How can a small protein grip a surface that mixes greasy side chains, charged arginines and exposed loop backbone? The hydrocarbon needs covering, while any polar group that gives up its water needs a new partner. This is the problem posed by our site on the ferric uptake regulation protein. A structure prediction model supplies every structure and outcome here, and none is measured.

The target sequence is: MSRQTTPIVQQLRDRGLRVTASRHAVLAWLVEHPHATVEQVHAGVSQQIGSISKQAVYDVLAACIDADLVQQIKPSGHPARFERRTGDNHHHLVCRSCGCIEDVDCVLGEKPCLTPGQDHGFEVDEAEVMFWGLCKSCRTHSPETPDEGV

The starting minibinder is: PPRMELLLGETRRLEDGSRVVEMDFELPNGAGVLYIIYNPASGELHAFIFADADEPYEIRSDEELERIMADVENVSQEAKDEALRFYAEARAQ

Predicted structure:
Amino acid sequence: MSRQTTPIVQQLRDRGLRVTASRHAVLAWLVEHPHATVEQVHAGVSQQIGSISKQAVYDVLAACIDADLVQQIKPSGHPARFERRTGDNHHHLVCRSCGCIEDVDCVLGEKPCLTPGQDHGFEVDEAEVMFWGLCKSCRTHSPETPDEGV
Amino acid sequence: PPRMELLLGETRRLEDGSRVVEMDFELPNGAGVLYIIYNPASGELHAFIFADADEPYEIRSDEELERIMADVENVSQEAKDEALRFYAEARAQ
Repeated sequence: MSRQTTPIVQQLRDRGLRVTASRHAVLAWLVEHPHATVEQVHAGVSQQIGSISKQAVYDVLAACIDADLVQQIKPSGHPARFERRTGDNHHHLVCRSCGCIEDVDCVLGEKPCLTPGQDHGFEVDEAEVMFWGLCKSCRTHSPETPDEGV
Repeated sequence: PPRMELLLGETRRLEDGSRVVEMDFELPNGAGVLYIIYNPASGELHAFIFADADEPYEIRSDEELERIMADVENVSQEAKDEALRFYAEARAQ
């Protein structure tokens, strides 16, 4: 059964989190807007429920990450991004230039879809893979050939 | 069971001067939160119920808020009265 169909109120309660408008609104926003920065979450949620402090957004995201409802993606050299945990073991493509992120499905669809050759006694429960390159837009506008002959 | 802490008689104030009343509550088949925000500078007022439906339900009248508060369980009458008073005062602006 996919937990994606469970109401957000129930998702929060299942994790032992008190239901608040801020928590509900952030989680609902992220369903529609994966790979969001804190600034994007703050702007979007503020538009929906009125003014909310950026600190409140940070606090909600932290609580939801601790509760395994949200995943943080930290691409080197770019702002942290946030998305809803979906229970699948997907990975990410990151553009080195603009920082855009795309999801990459794992063939197995279960955690972990990839195991290390040696586990050193760990119980391995997930794999995160980050692929780096240039997105379609940045490939088209390569900075190495900026000439547009006037 | 313990209930919404904002009901200790205080309205939160945000950096832009907005005032917020928030109350979590129980329903026969779930839980929810009432969220009321009022900006005195702009006159903007919103009241939302977040419950089983992921889209929040917007309350648009004193009578509607009163009906909802009548059905809410595990919230003191003092807390209900405070929320109703806050909303009525903001709407009168």

The binder lays its strands across target A21, I49 and S51, with D24 meeting target R18 and a loop reaching target I8. Each mutant is made from the best design so far, the working design, and compared with it.

## Position 46

We begin with H to K at position 46, which ranks better. The histidine has no steady target contact, whereas lysine hydrogen-bonds to the backbone of target Q47 and Q48 and rests against I49. Its reach probably helps, although binder V33 loses contact with target T20. This becomes the working design.

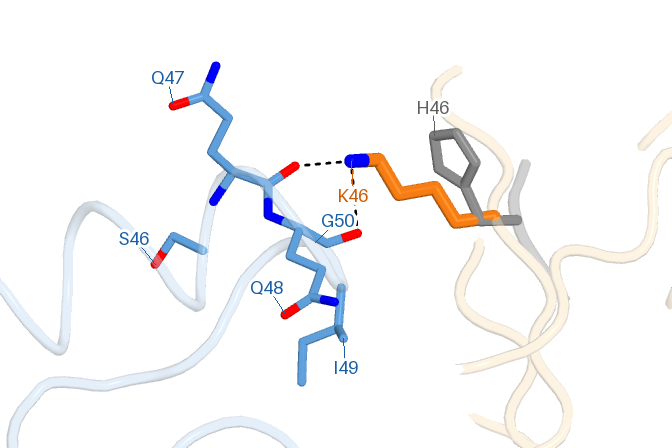
H to K at position 46 near target Q47, Q48 and I49, with the old side chain gray, the new one orange and target residues blue. Each close-up shows one of several predicted models, with close polar atoms joined by dashes; the description keeps to bonds found in a majority of the models.

## Positions 50 and 52

Next come F to H at position 50 and D to Y at position 52, and the mutant ranks far worse. F50 covers target A21, H24 and I49, while D52 grazes P7 and V9. The mutant cannot be placed reliably. Either a more polar ring or a bulkier loop could be responsible.

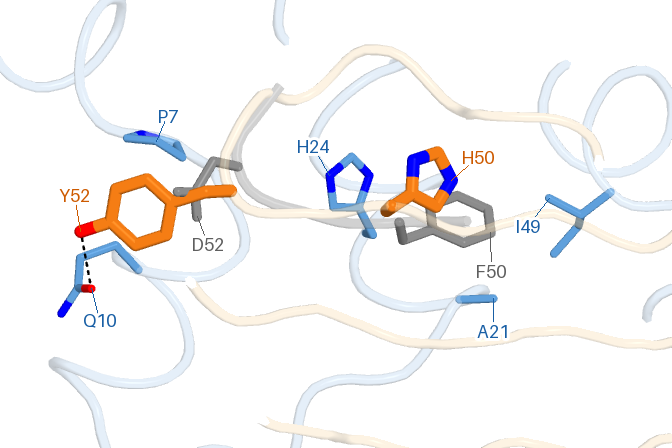
The edits at positions 50 and 52, near target P7, A21, H24 and I49.

## Position 46 again

K to T at position 46 underperforms badly in silico, leaving no trustworthy pose. Threonine is presumably too short to reach the target backbone at Q47 and Q48, so lysine stays.

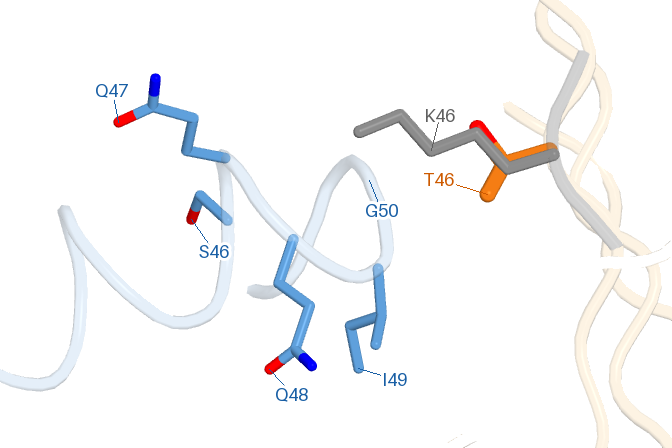
K to T at position 46, overlaid on the earlier pose beside target Q47, Q48 and I49.

## Positions 24 and 51

With D to T at position 24 and A to V at position 51, the design ranks far worse. T24 trades the salt bridge to target R18 for a hydrogen bond to the V19 backbone. Residue 51 still only brushes target V9 and H24, and binder D54 loses its bond to the target I8 backbone. Releasing R18 may be costly, but the edits are not separated.

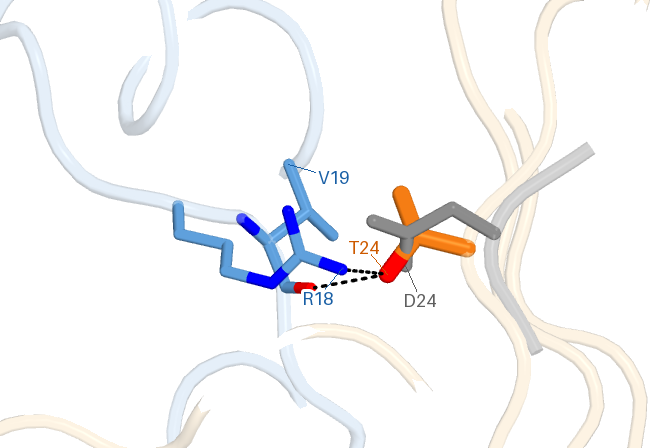
D to T at position 24, beside target R18 and V19.

## Positions 53 and 54

A to E at position 53 plus D to W at position 54 ranks worse. Residue 53 stays marginal to target H24. Tryptophan spreads over target R3, Q4, I8 and V31 but gives up aspartate's backbone bond to I8. Elsewhere, binder Y35 gains a bond to the target I49 backbone, and I37 leaves target S51. The broader coverage does not rescue this pair.

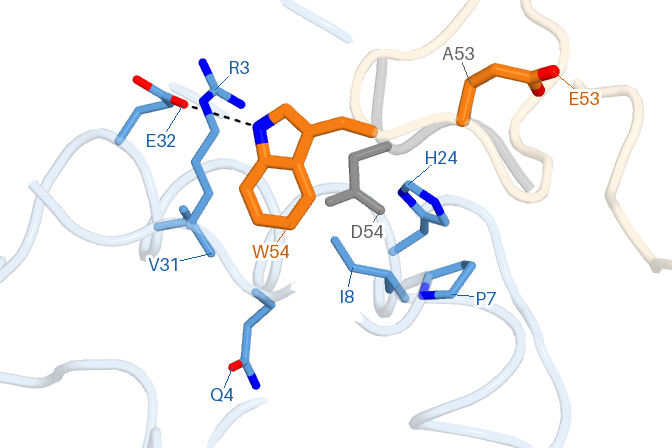
The edits at positions 53 and 54, near target R3, Q4, I8, H24 and V31.

## Positions 37 and 50

This mutant combines I to K at position 37 with F to A at position 50, and underperforms in silico. K37 replaces packing on target G50 and S51 with hydrogen bonds to S51. Alanine keeps target H24 but uncovers A21 and I49, and binder L14 and K46 also lose contacts. Those losses may outweigh the new bonds and some added packing on target V19 and T20.

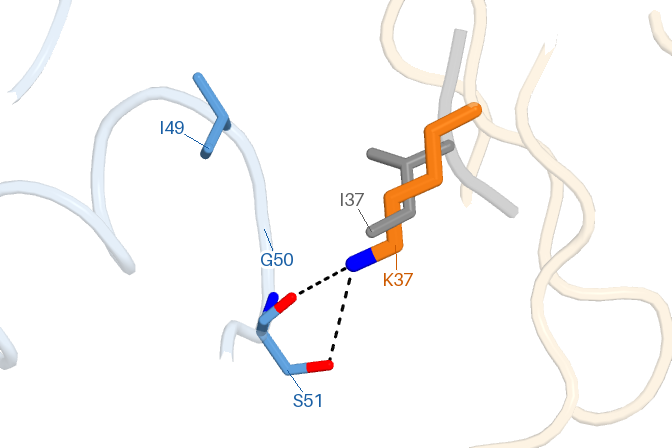
I to K at position 37, beside target I49, G50 and S51.

## Position 31

A to Q at position 31 leaves the ranking about level. Glutamine lies against target R13, which alanine hardly reaches, but that contact seems to add little. We keep alanine.

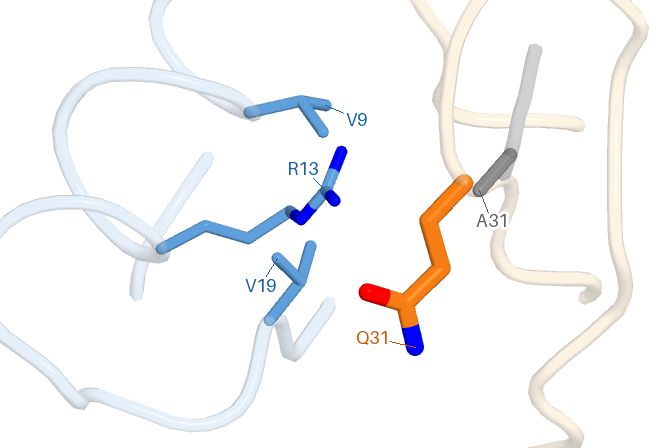
A to Q at position 31, near target V9, R13 and V19.

## Position 24

D to W at position 24 ranks far worse. The model finds no convincing placement once the salt-bridge partner of target R18 is replaced. A large, mostly nonpolar ring probably suits this polar spot poorly.

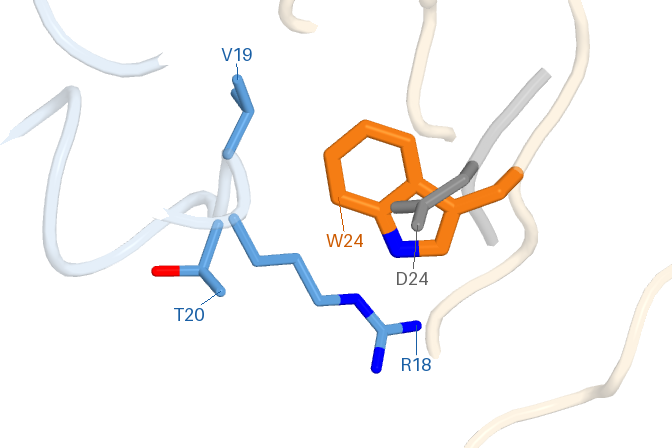
D to W at position 24, overlaid on the earlier pose beside target R18, V19 and T20.

## Positions 24 and 37

Now take D to Q at position 24 and I to N at position 37, which outperform the working design by a wide margin in silico. Q24 gives up the salt bridge, yet hydrogen-bonds to both target R18 and the V19 backbone. N37 still lies against target G50 and adds bonds to the backbone of I49 and S51.

Binder Y35 also bonds to the target I49 backbone, while K46 now packs against target Q48 instead of bonding to it. Amides can both donate and accept hydrogen bonds, which plausibly suits these exposed loops, though neither edit can claim the gain alone. Both enter the working design.

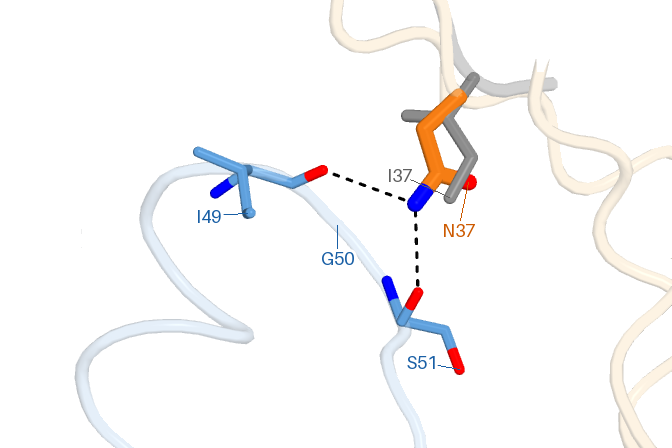
I to N at position 37, beside target I49, G50 and S51.

## Position 52

D to M at position 52 ranks far worse, and the pose becomes uncertain. Aspartate only skims target P7, so its contacts do not explain this. It may help shape the binder's own loop.

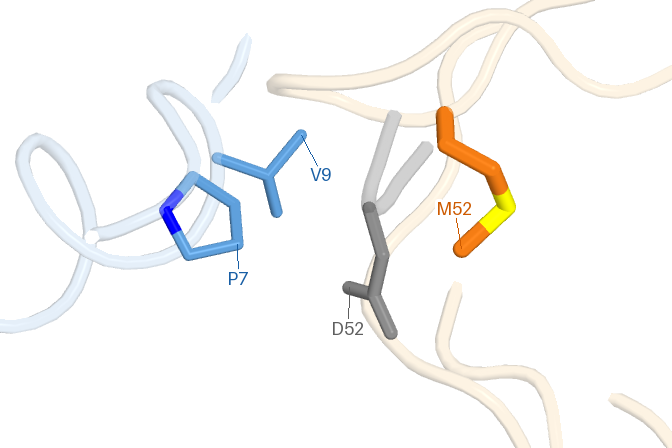
D to M at position 52, overlaid on the earlier pose near target P7 and V9.

## Positions 42 and 48

S to T at position 42, together with F to L at position 48, underperforms severely in silico. No dependable pose emerges. S42 has no steady target contact, whereas F48 presses on target I49, making the lost ring the likelier suspect.

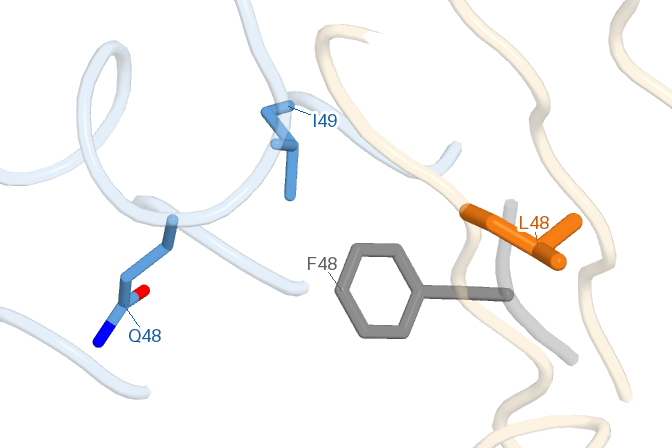
F to L at position 48, overlaid on the earlier pose beside target Q48 and I49.

## Positions 8 and 71

The ranking scarcely moves with L to H at position 8 and D to N at position 71. H8 makes a new hydrogen bond and packing contact with target R18, residue 71 stays out of contact, and binder F48 slips off target I49. Gain and loss may cancel, and neither edit is kept.

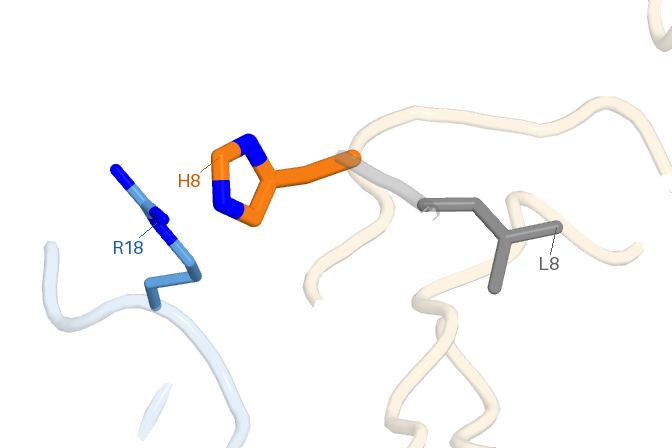
L to H at position 8 beside target R18, with the old binder overlaid on the new pose.

## Positions 9 and 52

Pairing G to L at position 9 with D to M at position 52 ranks far worse, without a reliable pose. G9 has no steady target contact. Since M52 alone produces a similar drop, we learn little about position 9.

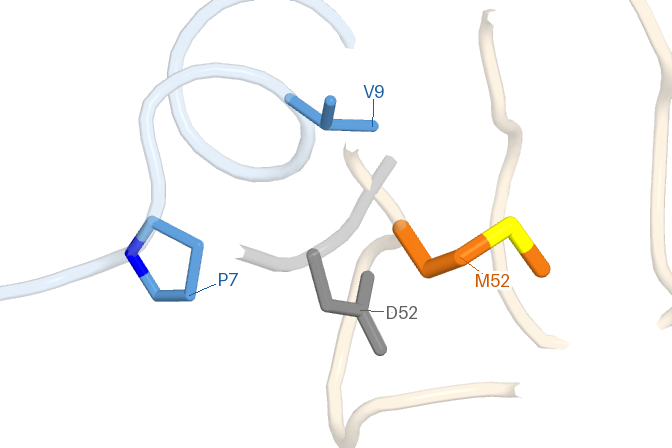
D to M at position 52, near target P7 and V9.

## Position 15

E to D at position 15 ranks about the same. Neither acid holds a steady contact with the target, and the charge is preserved. Glutamate stays.

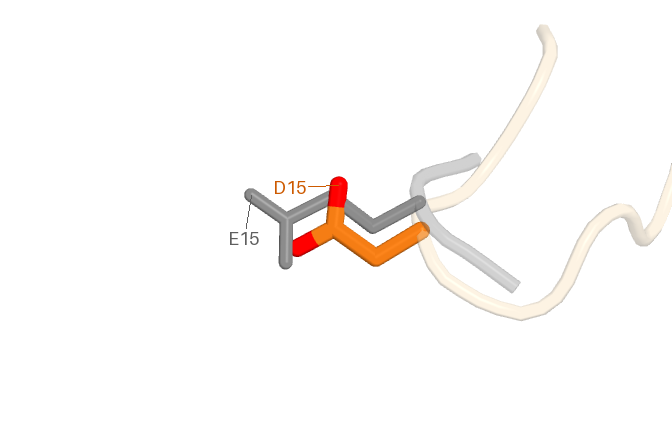
E to D at position 15, with no target residue close enough to draw.

## Positions 29 and 48

For N to D at position 29 with F to L at position 48, the ranking is far worse. Again the binder cannot be placed with confidence. N29 makes no steady target contact, and both mutants carrying L48 fare badly. That implicates the ring beside target I49, although L48 is never tested alone.

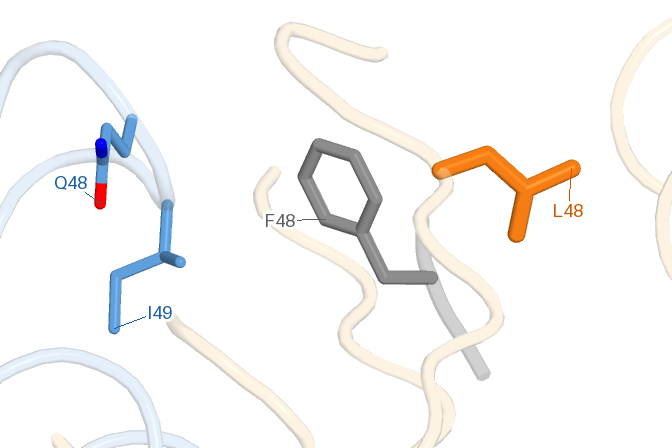
F to L at position 48, overlaid on the earlier pose near target Q48 and I49.

## Positions 51 and 52

A to T at position 51 and D to L at position 52 underperform heavily in silico, leaving the pose unresolved. The original residues only graze target V9, H24 and P7. Every replacement tried at either position is larger or greasier, so this loop may have tight requirements of its own.

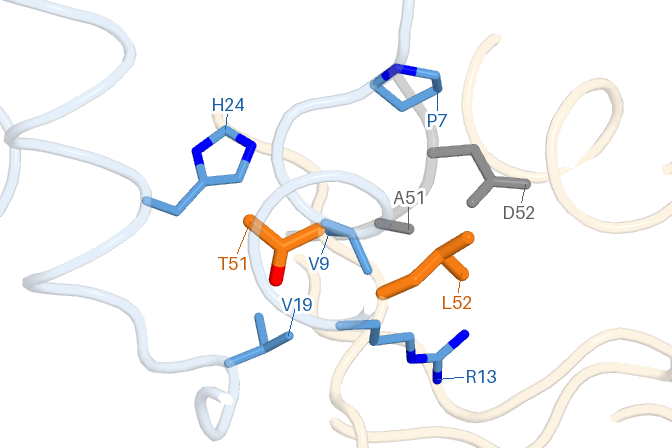
The edits at positions 51 and 52, near target P7, V9 and H24.

## Position 44

E to T at position 44 makes no real difference to the ranking. A faint contact with target G50 disappears, as does the bond from binder Q24 to the target V19 backbone, suggesting that neither is essential. The edit is set aside.

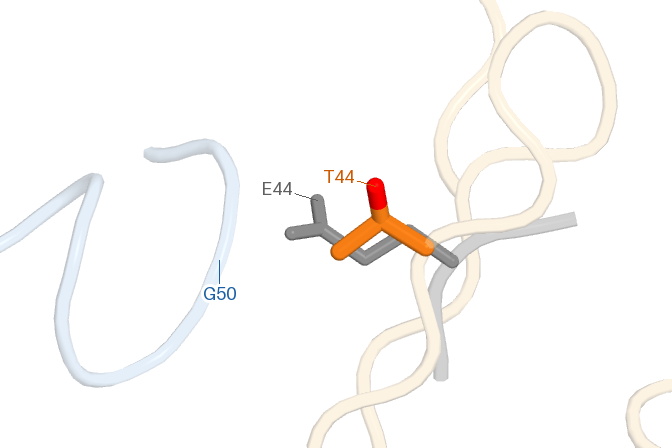
E to T at position 44, near target G50.

## Positions 14 and 50

L to I at position 14 with F to V at position 50 ranks about even. I14 eases away from target S51. V50 keeps target H24 but releases A21, which binder F48 picks up, perhaps compensating for the smaller side chain. The working design is unchanged.

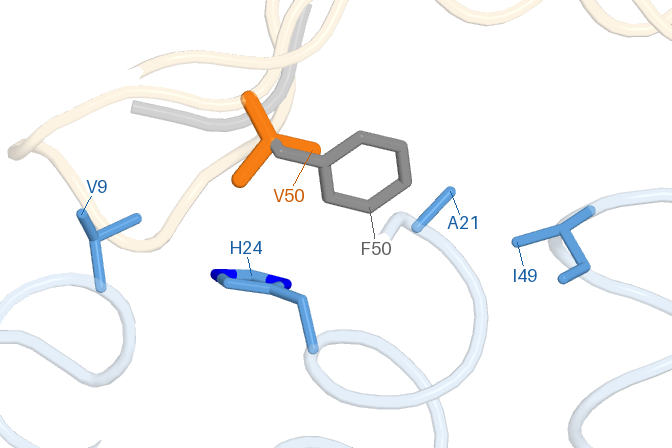
F to V at position 50, near target V9, A21, H24 and I49.

## What this target wants

The overall best design carries K46, Q24 and N37. It ranks far better than the start, with a confidently predicted interface.

Its sequence is: PPRMELLLGETRRLEDGSRVVEMQFELPNGAGVLYINYNPASGELKAFIFADADEPYEIRSDEELERIMADVENVSQEAKDEALRFYAEARAQ

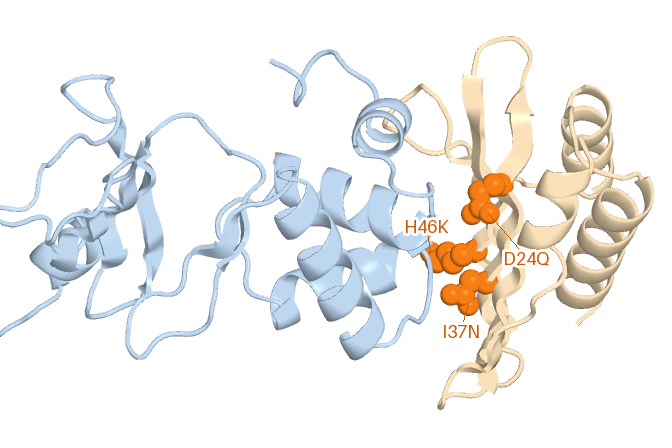
The final complex, with the target pale blue, the binder pale orange and side chains changed from the start as orange spheres.

The predictions favor a hydrophobic center bordered by hydrogen bonds to the target's backbone. In the center, binder V33, Y35, F48 and F50 cover target V19, A21, H24 and I49. Phenylalanine looks safest at position 48, while position 50 tolerates valine in one setting.

Around that center, they favor a long lysine at position 46 to reach target Q47, and a pair of amides: Q24 for target R18 and V19, and N37 for the backbone of target I49 and S51. Binder D16, E22 and D54 bond to target S51, A21 and I8 respectively, though D16 and E22 are never varied.

The predictions argue against threonine at position 46, tryptophan at position 24 and methionine at position 52. Less directly, they discourage leucine at position 48 and larger or greasier residues across the loop from 51 to 54. Extra contacts with target R13 or R18 bring no net gain in the mutants that add them, while D52, which hardly touches the target, is worth keeping.